# Nanobody substitutions against a Reichenbachiella cupin

The target was a cupin from Reichenbachiella.

Target sequence: MKTAINQAIWTELLESDKPVVKVIEKSENLRILGIGLKQGVILTEHQTPYVTKLVLVEGEVEYEQGETKYLLRKFDELDIPVNIKHQVTSLSNSLFVLIQELSTDK

Starting nanobody, numbered sequentially along the chain: QVQLQESGGGLVQPGGSLRLSCAASGDTSDLILTGWYRQSPGKQRELVATITNDGNTDHVYSVKGRFTISRENAKNAWYLQMNSLKPEDTGVYYCHADFFLSPRSWGQGTQVTVSS

Computed backbone of the complex, before any changes:
Amino acid sequence: MKTAINQAIWTELLESDKPVVKVIEKSENLRILGIGLKQGVILTEHQTPYVTKLVLVEGEVEYEQGETKYLLRKFDELDIPVNIKHQVTSLSNSLFVLIQELSTDK
Amino acid sequence: QVQLQESGGGLVQPGGSLRLSCAASGDTSDLILTGWYRQSPGKQRELVATITNDGNTDHVYSVKGRFTISRENAKNAWYLQMNSLKPEDTGVYYCHADFFLSPRSWGQGTQVTVSS
Repeated sequence: MKTAINQAIWTELLESDKPVVKVIEKSENLRILGIGLKQGVILTEHQTPYVTKLVLVEGEVEYEQGETKYLLRKFDELDIPVNIKHQVTSLSNSLFVLIQELSTDK
Repeated sequence: QVQLQESGGGLVQPGGSLRLSCAASGDTSDLILTGWYRQSPGKQRELVATITNDGNTDHVYSVKGRFTISRENAKNAWYLQMNSLKPEDTGVYYCHADFFLSPRSWGQGTQVTVSS
């Protein structure tokens, strides 16, 4: 079935000074999130317990992990390590997808 | 951190109705999806229904048209209205909260029994 969740994220990010986060798909073992960041918005330092792949769909972001910085452009992919603090800064209006493997809750 | 408290389970006859409630306490600022799971004896826990912050709902096929999930954002609460209950709906129902950055949260479970 055709859905429009990423389109909704894009529309909402244009008017938001905060990250826009929506659930694209959820199952017992998998979660897919869409994240929208207007230019200059920062997904401030955080970490995740889930094995995560980031796929940049539109725009440009800077990913920062400790002293390491990656510039990510459209279609770039990045594996985010479990439980390591990181930050994402939007350099232009951006949309990326997080594909996360869910483990059994503790 | 976030704690979930369930209520509303019980014993009901086939064709009857129950309303489950879940209340969340603690920091819910990064909550992105809430829902209900159930576990029948001898089976794996299965997703029953979800609702996003935007009010988008999804229900497993076996409960479509009979169960309705809803959410009351001001109270940090969500509900499962269960109508036209069948013996197959018997099980322990768990409320569930999914967060962007925090680990998922589960309720303790409430028993629903549909029997003559």

All structures and binding effects here were inferred by computation, not observed in experiments.

## Round 1: D to L at position 54

The binder's D54, in CDR2, formed a salt bridge with target K22 while lying near the like-charged target E12. Compared with the starting design, the leucine variant was predicted to bind far worse. It could not be placed reliably on the target, suggesting that the salt bridge mattered more than any repulsion from E12.

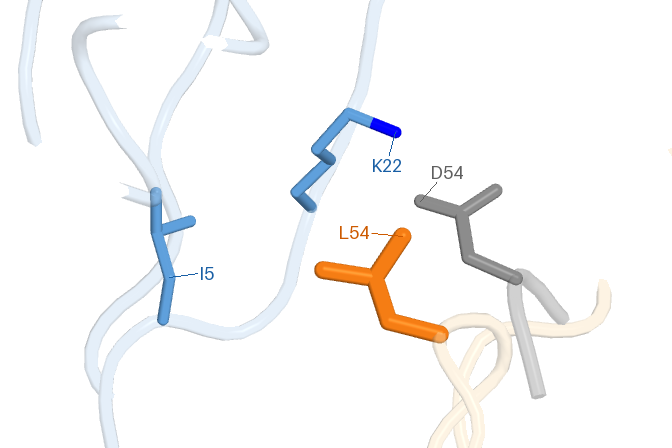
D to L at position 54, with the old side chain in gray, the new one in orange, and target I5 and K22 in blue. Dashes in these pictures mark polar contacts in a single prediction; a bond that most other predictions lack is treated as absent in the text.

## Round 2: D to Y at position 98, F to S at position 99

Both CDR3 residues engaged target R31, D98 through a salt bridge and F99 through a backbone hydrogen bond. The predicted change in binding was a large decrease, and no dependable binding mode emerged. Removing the acid was a plausible cause, but its effect could not be separated from that of the serine.

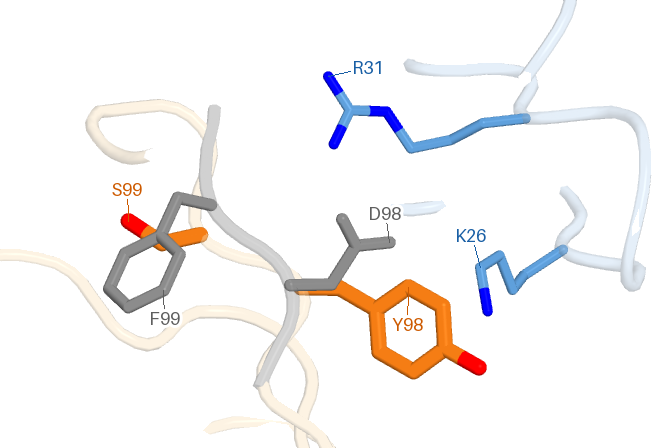
D to Y at position 98 and F to S at position 99, overlaid on the earlier pose with target K26 and R31.

## Round 3: L to I at position 33

The binder's L33, in CDR1, only grazed target V23. With isoleucine there, the modelled interaction roughly matched that of the starting design, which remained the current lead.

I33 packed against target V23 and K26. Binder T52 and D54 gained packing on target V23 and K22 respectively, and binder N53 hydrogen-bonded to the backbone of target V21. The added contacts brought no clear advantage.

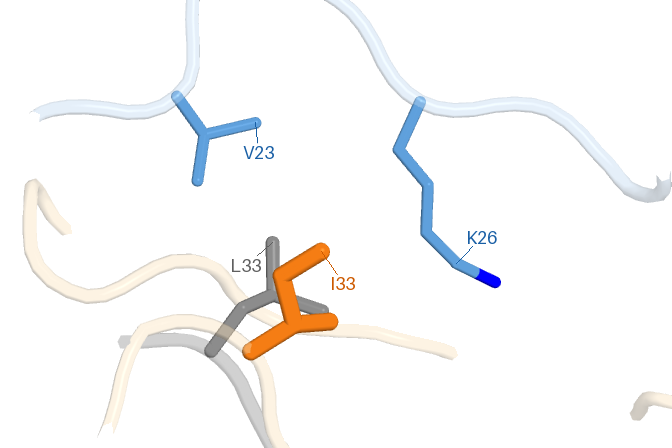
L to I at position 33, beside target V23 and K26.

## Round 4: T to I at position 28, R to Q at position 104

T28, in CDR1, had no consistent target contact. R104, in CDR3, packed against target L102 and D105, formed a salt bridge with D105 and made a backbone hydrogen bond to target Y50, but also sat near the positive target K26. Following these substitutions, the binder was expected to bind more tightly, and it became the current lead.

Q104 hydrogen-bonded to K26, while framework residue Y37 lost its own bond to that lysine. Binder D98 gained packing on target R31. Replacing charge repulsion with a hydrogen bond may have helped, although I28, still without a steady contact, could have contributed indirectly.

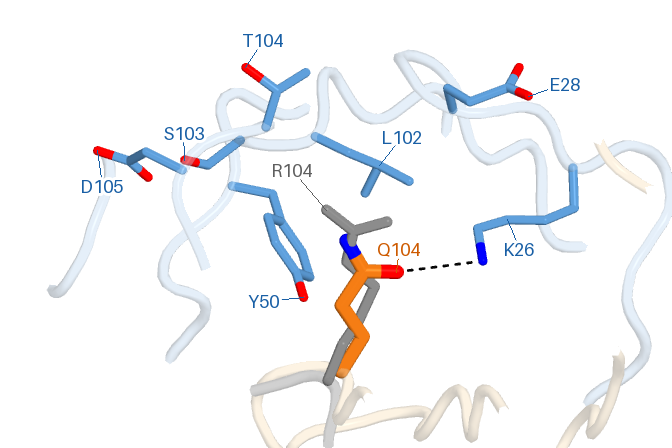
R to Q at position 104, with target K26, E28, Y50 and L102 through D105.

## Round 5: D to E at position 98, F to Y at position 99

Binder D98 now formed salt bridges with both target K26 and R31, and F99 retained its backbone bond to R31. Put simply, this pair was predicted to make the binder stick much less tightly. Both substitutions were chemically conservative, and with no trustworthy placement of the variant, there were no contacts to explain the loss.

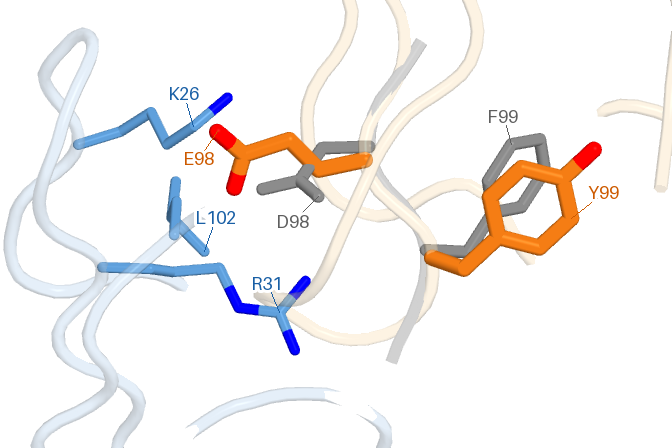
D to E at position 98 and F to Y at position 99, overlaid on the earlier pose with target K26, R31 and L102.

## Round 6: F to P at position 99

The only steady target contact of binder F99 was its backbone bond to R31. With proline in its place, predicted engagement was severely impaired.

The bond survived, and binder I32 and F100 even gained packing on target V21 and L98 respectively, so the contacts did not account for the result. Proline restricts backbone geometry and may have disturbed the preferred shape of CDR3, or the loop may have needed the aromatic ring.

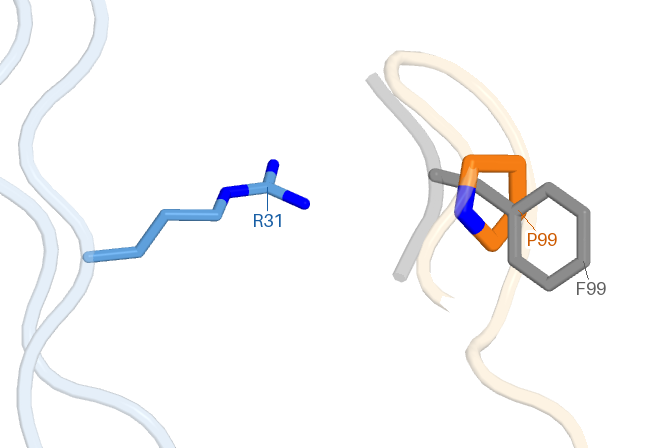
F to P at position 99, beside target R31.

## Round 7: F to Y at position 100

F100, in CDR3, rested against target V21, L33, I35 and L43 and made a backbone hydrogen bond to target R31. Set against the current lead, the tyrosine variant was computed to bind worse.

Y100 kept only the contacts with V21 and L43. Tyrosine adds a hydroxyl that is costly to bury without a hydrogen-bonding partner, so this hydrophobic patch probably accommodated the ring less well.

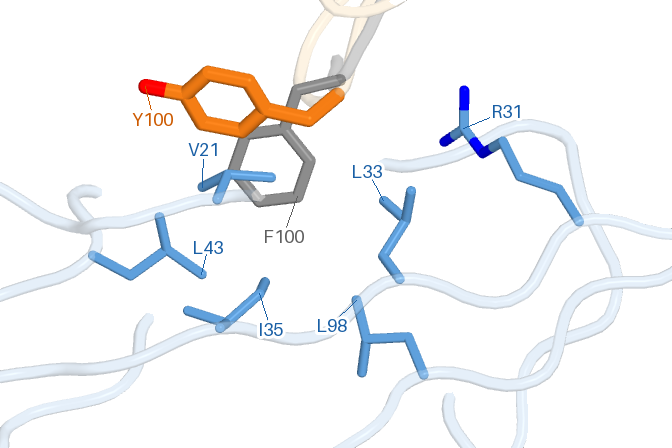
F to Y at position 100, among target V21, R31, L33, I35, L43 and L98.

## Round 8: D to E at position 54

Binder D54 still paired with target K22, close to target E12. The computed effect of glutamate was an increase in binding, and this variant became the current lead.

E54 kept the salt bridge and also packed against K22, although it remained near E12. Its extra methylene probably let it lie along the lysine. Together with the leucine result, this suggested that the site rewarded added reach as long as the negative charge stayed.

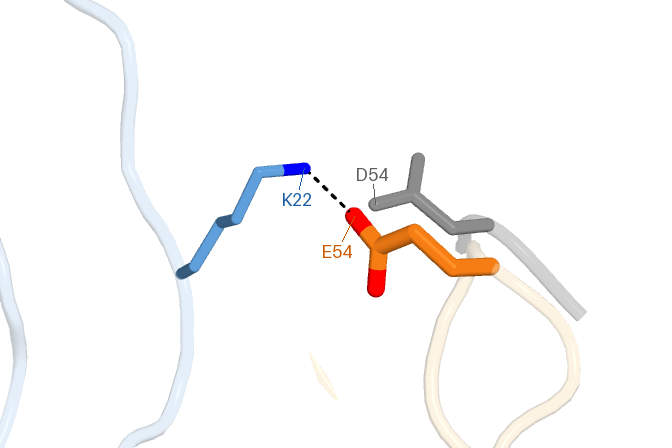
D to E at position 54, beside target K22.

## Round 9: I to K at position 32, F to E at position 99

I32, in CDR1, packed against target V23 and L33, while F99 made its backbone bond to target R31. Carrying both substitutions, the binder had a far weaker predicted interaction than the current lead. Its position on the target was uncertain. A charge facing hydrophobic residues could have been costly, as could the loss of F99.

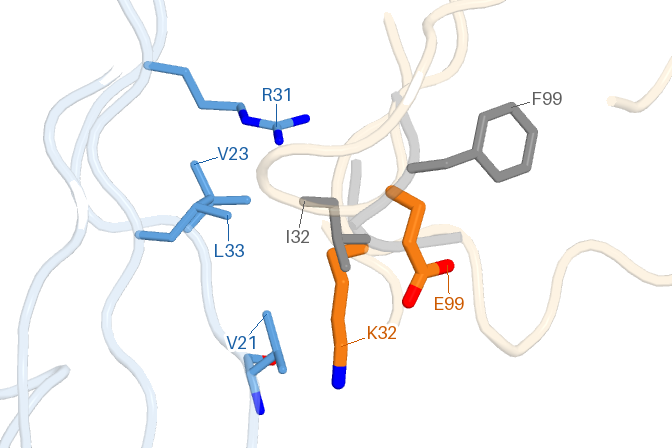
I to K at position 32 and F to E at position 99, overlaid on the earlier pose with target V21, V23, R31 and L33.

## Round 10: D to Y at position 98, L to F at position 101

Binder D98 bridged target K26 and R31, and L101, also in CDR3, leaned on target H46. After these substitutions, the binder was expected to bind much less tightly. No reliable arrangement was found, as in the earlier pair containing Y98. Tyrosine could not supply the salt bridges, though F101 may have added to the damage.

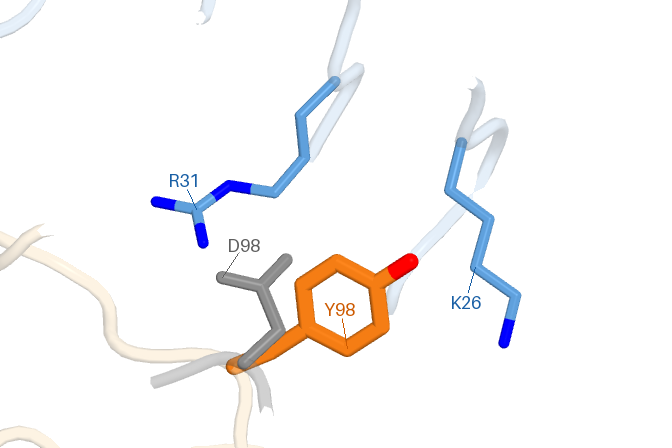
D to Y at position 98, with target K26 and R31.

## Round 11: L to F at position 101, Q to R at position 104

Binder L101 touched target H46, and Q104 hydrogen-bonded to target K26. In short, the variant was predicted to hold the target far more loosely.

F101 reached target L43 as well as H46. R104 recovered its salt bridge with target D105 but again brought positive charge near K26. Target R31 lost its packing with binder D98 and its backbone bond with binder F100. Renewed repulsion, a loop displaced by the larger ring, or both could have been responsible.

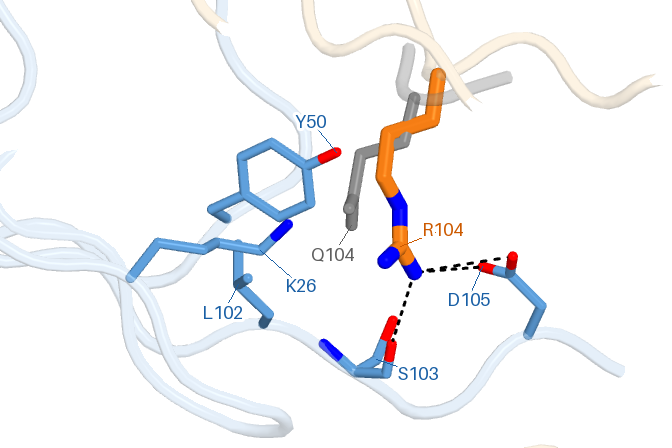
Q to R at position 104, with target K26, Y50, L102, S103 and D105.

## Round 12: F to V at position 100, L to S at position 101

Binder F100 covered the patch formed by target V21, L33, I35 and L43, and L101 met target H46. With both replaced, modelled engagement was greatly reduced, and no convincing complex emerged. Valine is much smaller than phenylalanine and serine is small and polar, so the pair probably removed much of the loop's hydrophobic contact surface.

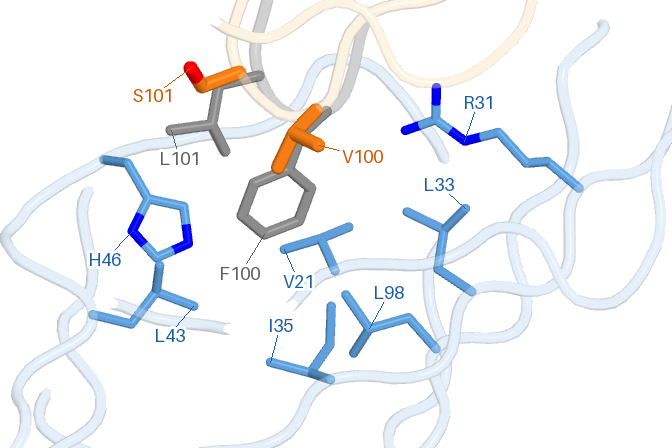
F to V at position 100 and L to S at position 101, overlaid on the earlier pose with target residues including V21, L33, I35, L43 and H46.

## Round 13: D to E at position 98, P to H at position 103

Binder D98 paired with target K26 and R31, while P103, in CDR3, only brushed target Y50. Compared with the current lead, predicted binding was worse.

E98 kept both salt bridges and packed against K26, and binder L47 reached target E28, but H103 found no steady partner. Binder F100 lost its backbone bond to R31, and Q104 its bond to K26. Removing proline may have loosened the loop, although neither substitution was tested alone.

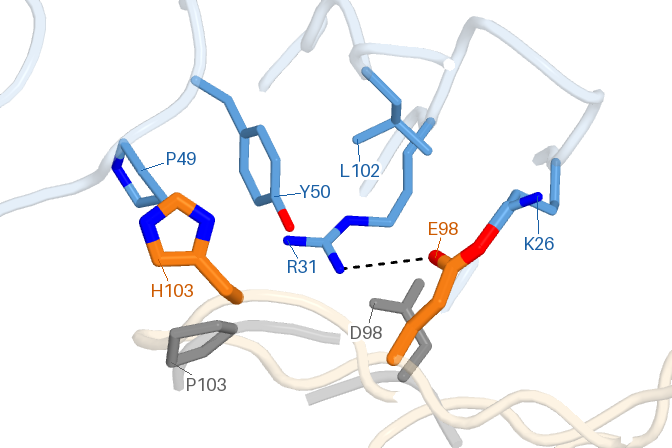
D to E at position 98 and P to H at position 103, with target K26, R31, P49, Y50 and L102.

## Round 14: D to E at position 98, S to L at position 102

Binder D98 had the same two salt bridges, and S102, in CDR3, made no lasting target contact. Following these substitutions, the binder was predicted to bind more tightly, and it became the current lead.

E98 bridged target K26 and R31 and packed against K26 and target L102. The binder's own new L102 merely skimmed target Y50. Q104 lost its bond to K26, but the framework gained contacts: Y37 hydrogen-bonded to the backbone of target E28, R45 packed against target K106, and L47 against target S27. The pair may have seated the nanobody better. Since E98 had also appeared in two losing pairs, it could not take the credit alone.

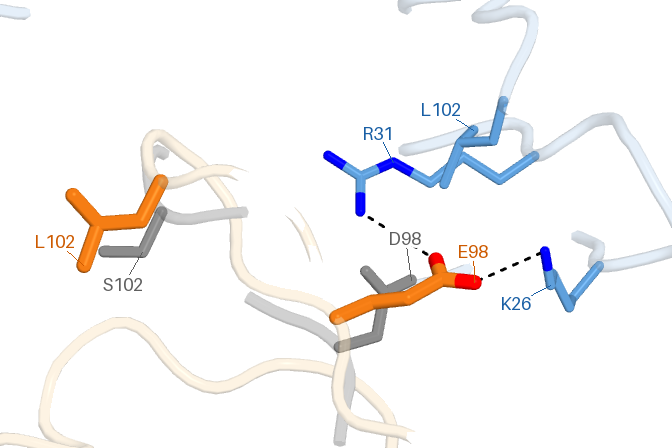
D to E at position 98 and S to L at position 102, with target K26, R31 and L102.

## Round 15: L to F at position 101, P to L at position 103

Binder L101 lay against target H46, and P103 now packed against target P49. Put plainly, the substitutions were expected to make the binder stick less tightly.

F101 added target L43, L103 kept P49, and binder I32 and F100 gained packing. However, the contacts of binder Y37, R45 and E98 with target E28, K106 and L102, respectively, disappeared. A bulkier CDR3 may have gained local contact at the expense of the framework's fit.

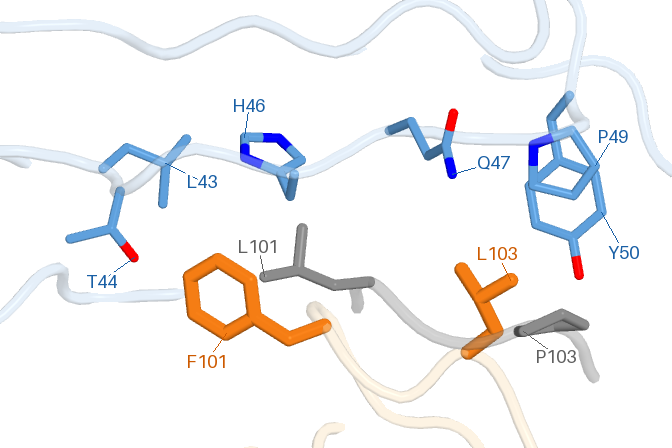
L to F at position 101 and P to L at position 103, with target L43, T44, H46, Q47, P49 and Y50.

## Round 16: E to Q at position 98, F to D at position 99

Binder E98 held salt bridges to target K26 and R31, next to the backbone bond between F99 and R31. The computed change in binding was a steep decrease, and the variant could not be positioned with confidence. Moving the negative charge one residue along evidently did not compensate for neutralizing position 98 and removing the ring, though their separate costs were unknown.

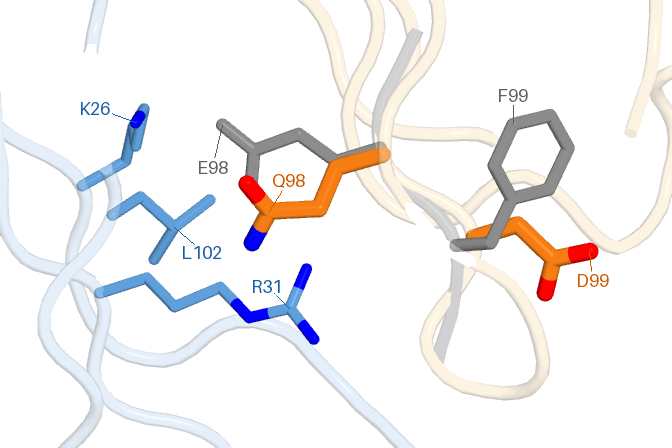
E to Q at position 98 and F to D at position 99, overlaid on the earlier pose with target K26, R31 and L102.

## Round 17: F to G at position 99

Binder F99 still contacted target R31 through a backbone bond. Carrying glycine, the binder formed a much weaker modelled interaction than the current lead.

G99 hardly reached R31, and framework residues Y37, R45 and L47 lost the contacts gained in round 14. Flexible glycine and rigid proline had now both fared badly, suggesting that the phenylalanine side chain helped hold CDR3 in its binding shape.

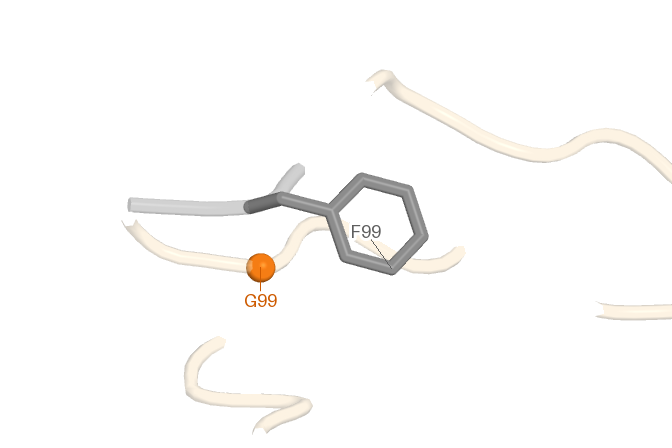
F to G at position 99, with no target residue near enough to be drawn.

## Round 18: E to D at position 98, L to R at position 101

Besides forming its salt bridges, binder E98 packed against target K26 and L102, while L101 touched target H46. After these substitutions, the binder was expected to bind far less tightly.

D98 kept both bridges, R101 still met H46, and binder H96 and Q104 gained hydrogen bonds to K26. However, binder Y37 lost its bonds to target K26 and E28, and R45 left target K106. The shorter acid may have shifted the framework, and arginine may have been a poor neighbor for the hydrophobic patch.

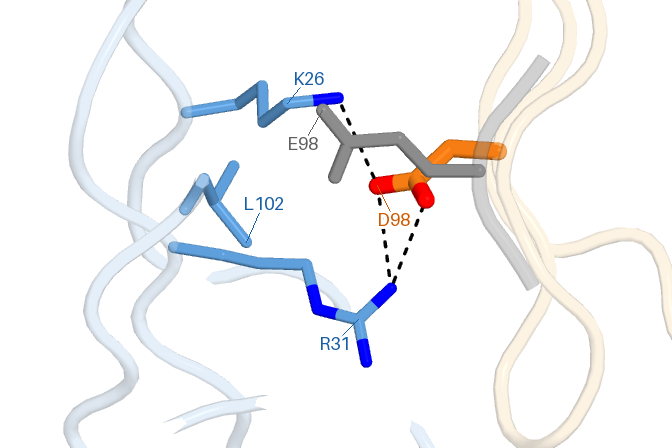
E to D at position 98, with target K26, R31 and L102.

## Round 19: I to F at position 32, E to D at position 54

Binder I32 sat against target V23 and L33, and E54 both packed and formed a salt bridge with target K22. Simply put, the predicted grip on the target became far weaker, with no well-defined binding mode. Aspartate reversed the favorable substitution of round 8, and the larger ring at position 32 may also have crowded the interface.

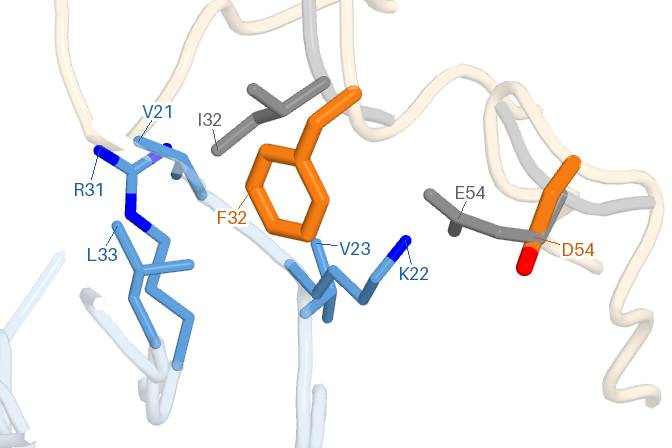
I to F at position 32 and E to D at position 54, overlaid on the earlier pose with target V21, K22, V23, R31 and L33.

## The final design

The best design came from round 14 and was predicted to bind far better than the start, with a confidently modelled interface. It carried T to I at position 28, D to E at positions 54 and 98, S to L at position 102, and R to Q at position 104.

Final sequence: QVQLQESGGGLVQPGGSLRLSCAASGDISDLILTGWYRQSPGKQRELVATITNEGNTDHVYSVKGRFTISRENAKNAWYLQMNSLKPEDTGVYYCHAEFFLLPQSWGQGTQVTVSS

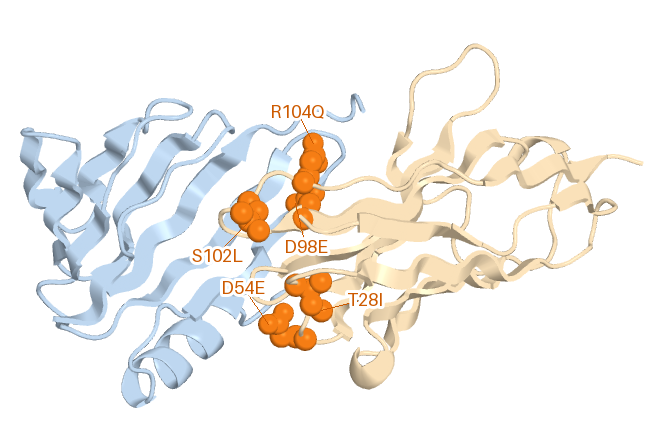
The final complex, with the target in pale blue, the binder in pale orange, and side chains that differ from the start as orange spheres.

## What this target wants from a binder

The predictions favored acids facing the target's basic residues: binder E54 against K22, and an acid at position 98 against K26 and R31, best as glutamate accompanied by binder L102. Neutral glutamine appeared preferable to arginine at position 104, near K26, although that evidence came only from paired substitutions.

They also favored closely fitted hydrophobic side chains, with binder F100 on target V21, L33, I35 and L43, I32 on target V23 and L33, L101 on target H46, and P103 on target P49. Binder F99 seemed to support the loop, as every variant lacking it fared far worse. Framework residues Y37, R45, L47, Y94 and W106 extended the interface over target K26 to E28, T104 and K106.

The predictions argued against removing either acid, replacing F99 or adding a hydroxyl to F100. Pairs that put charge or extra bulk at positions 32 or 101 also did poorly. Additional contacts alone were no guarantee of better predicted binding, particularly when the hydrogen bonds to target R31 or the framework contacts were lost in exchange.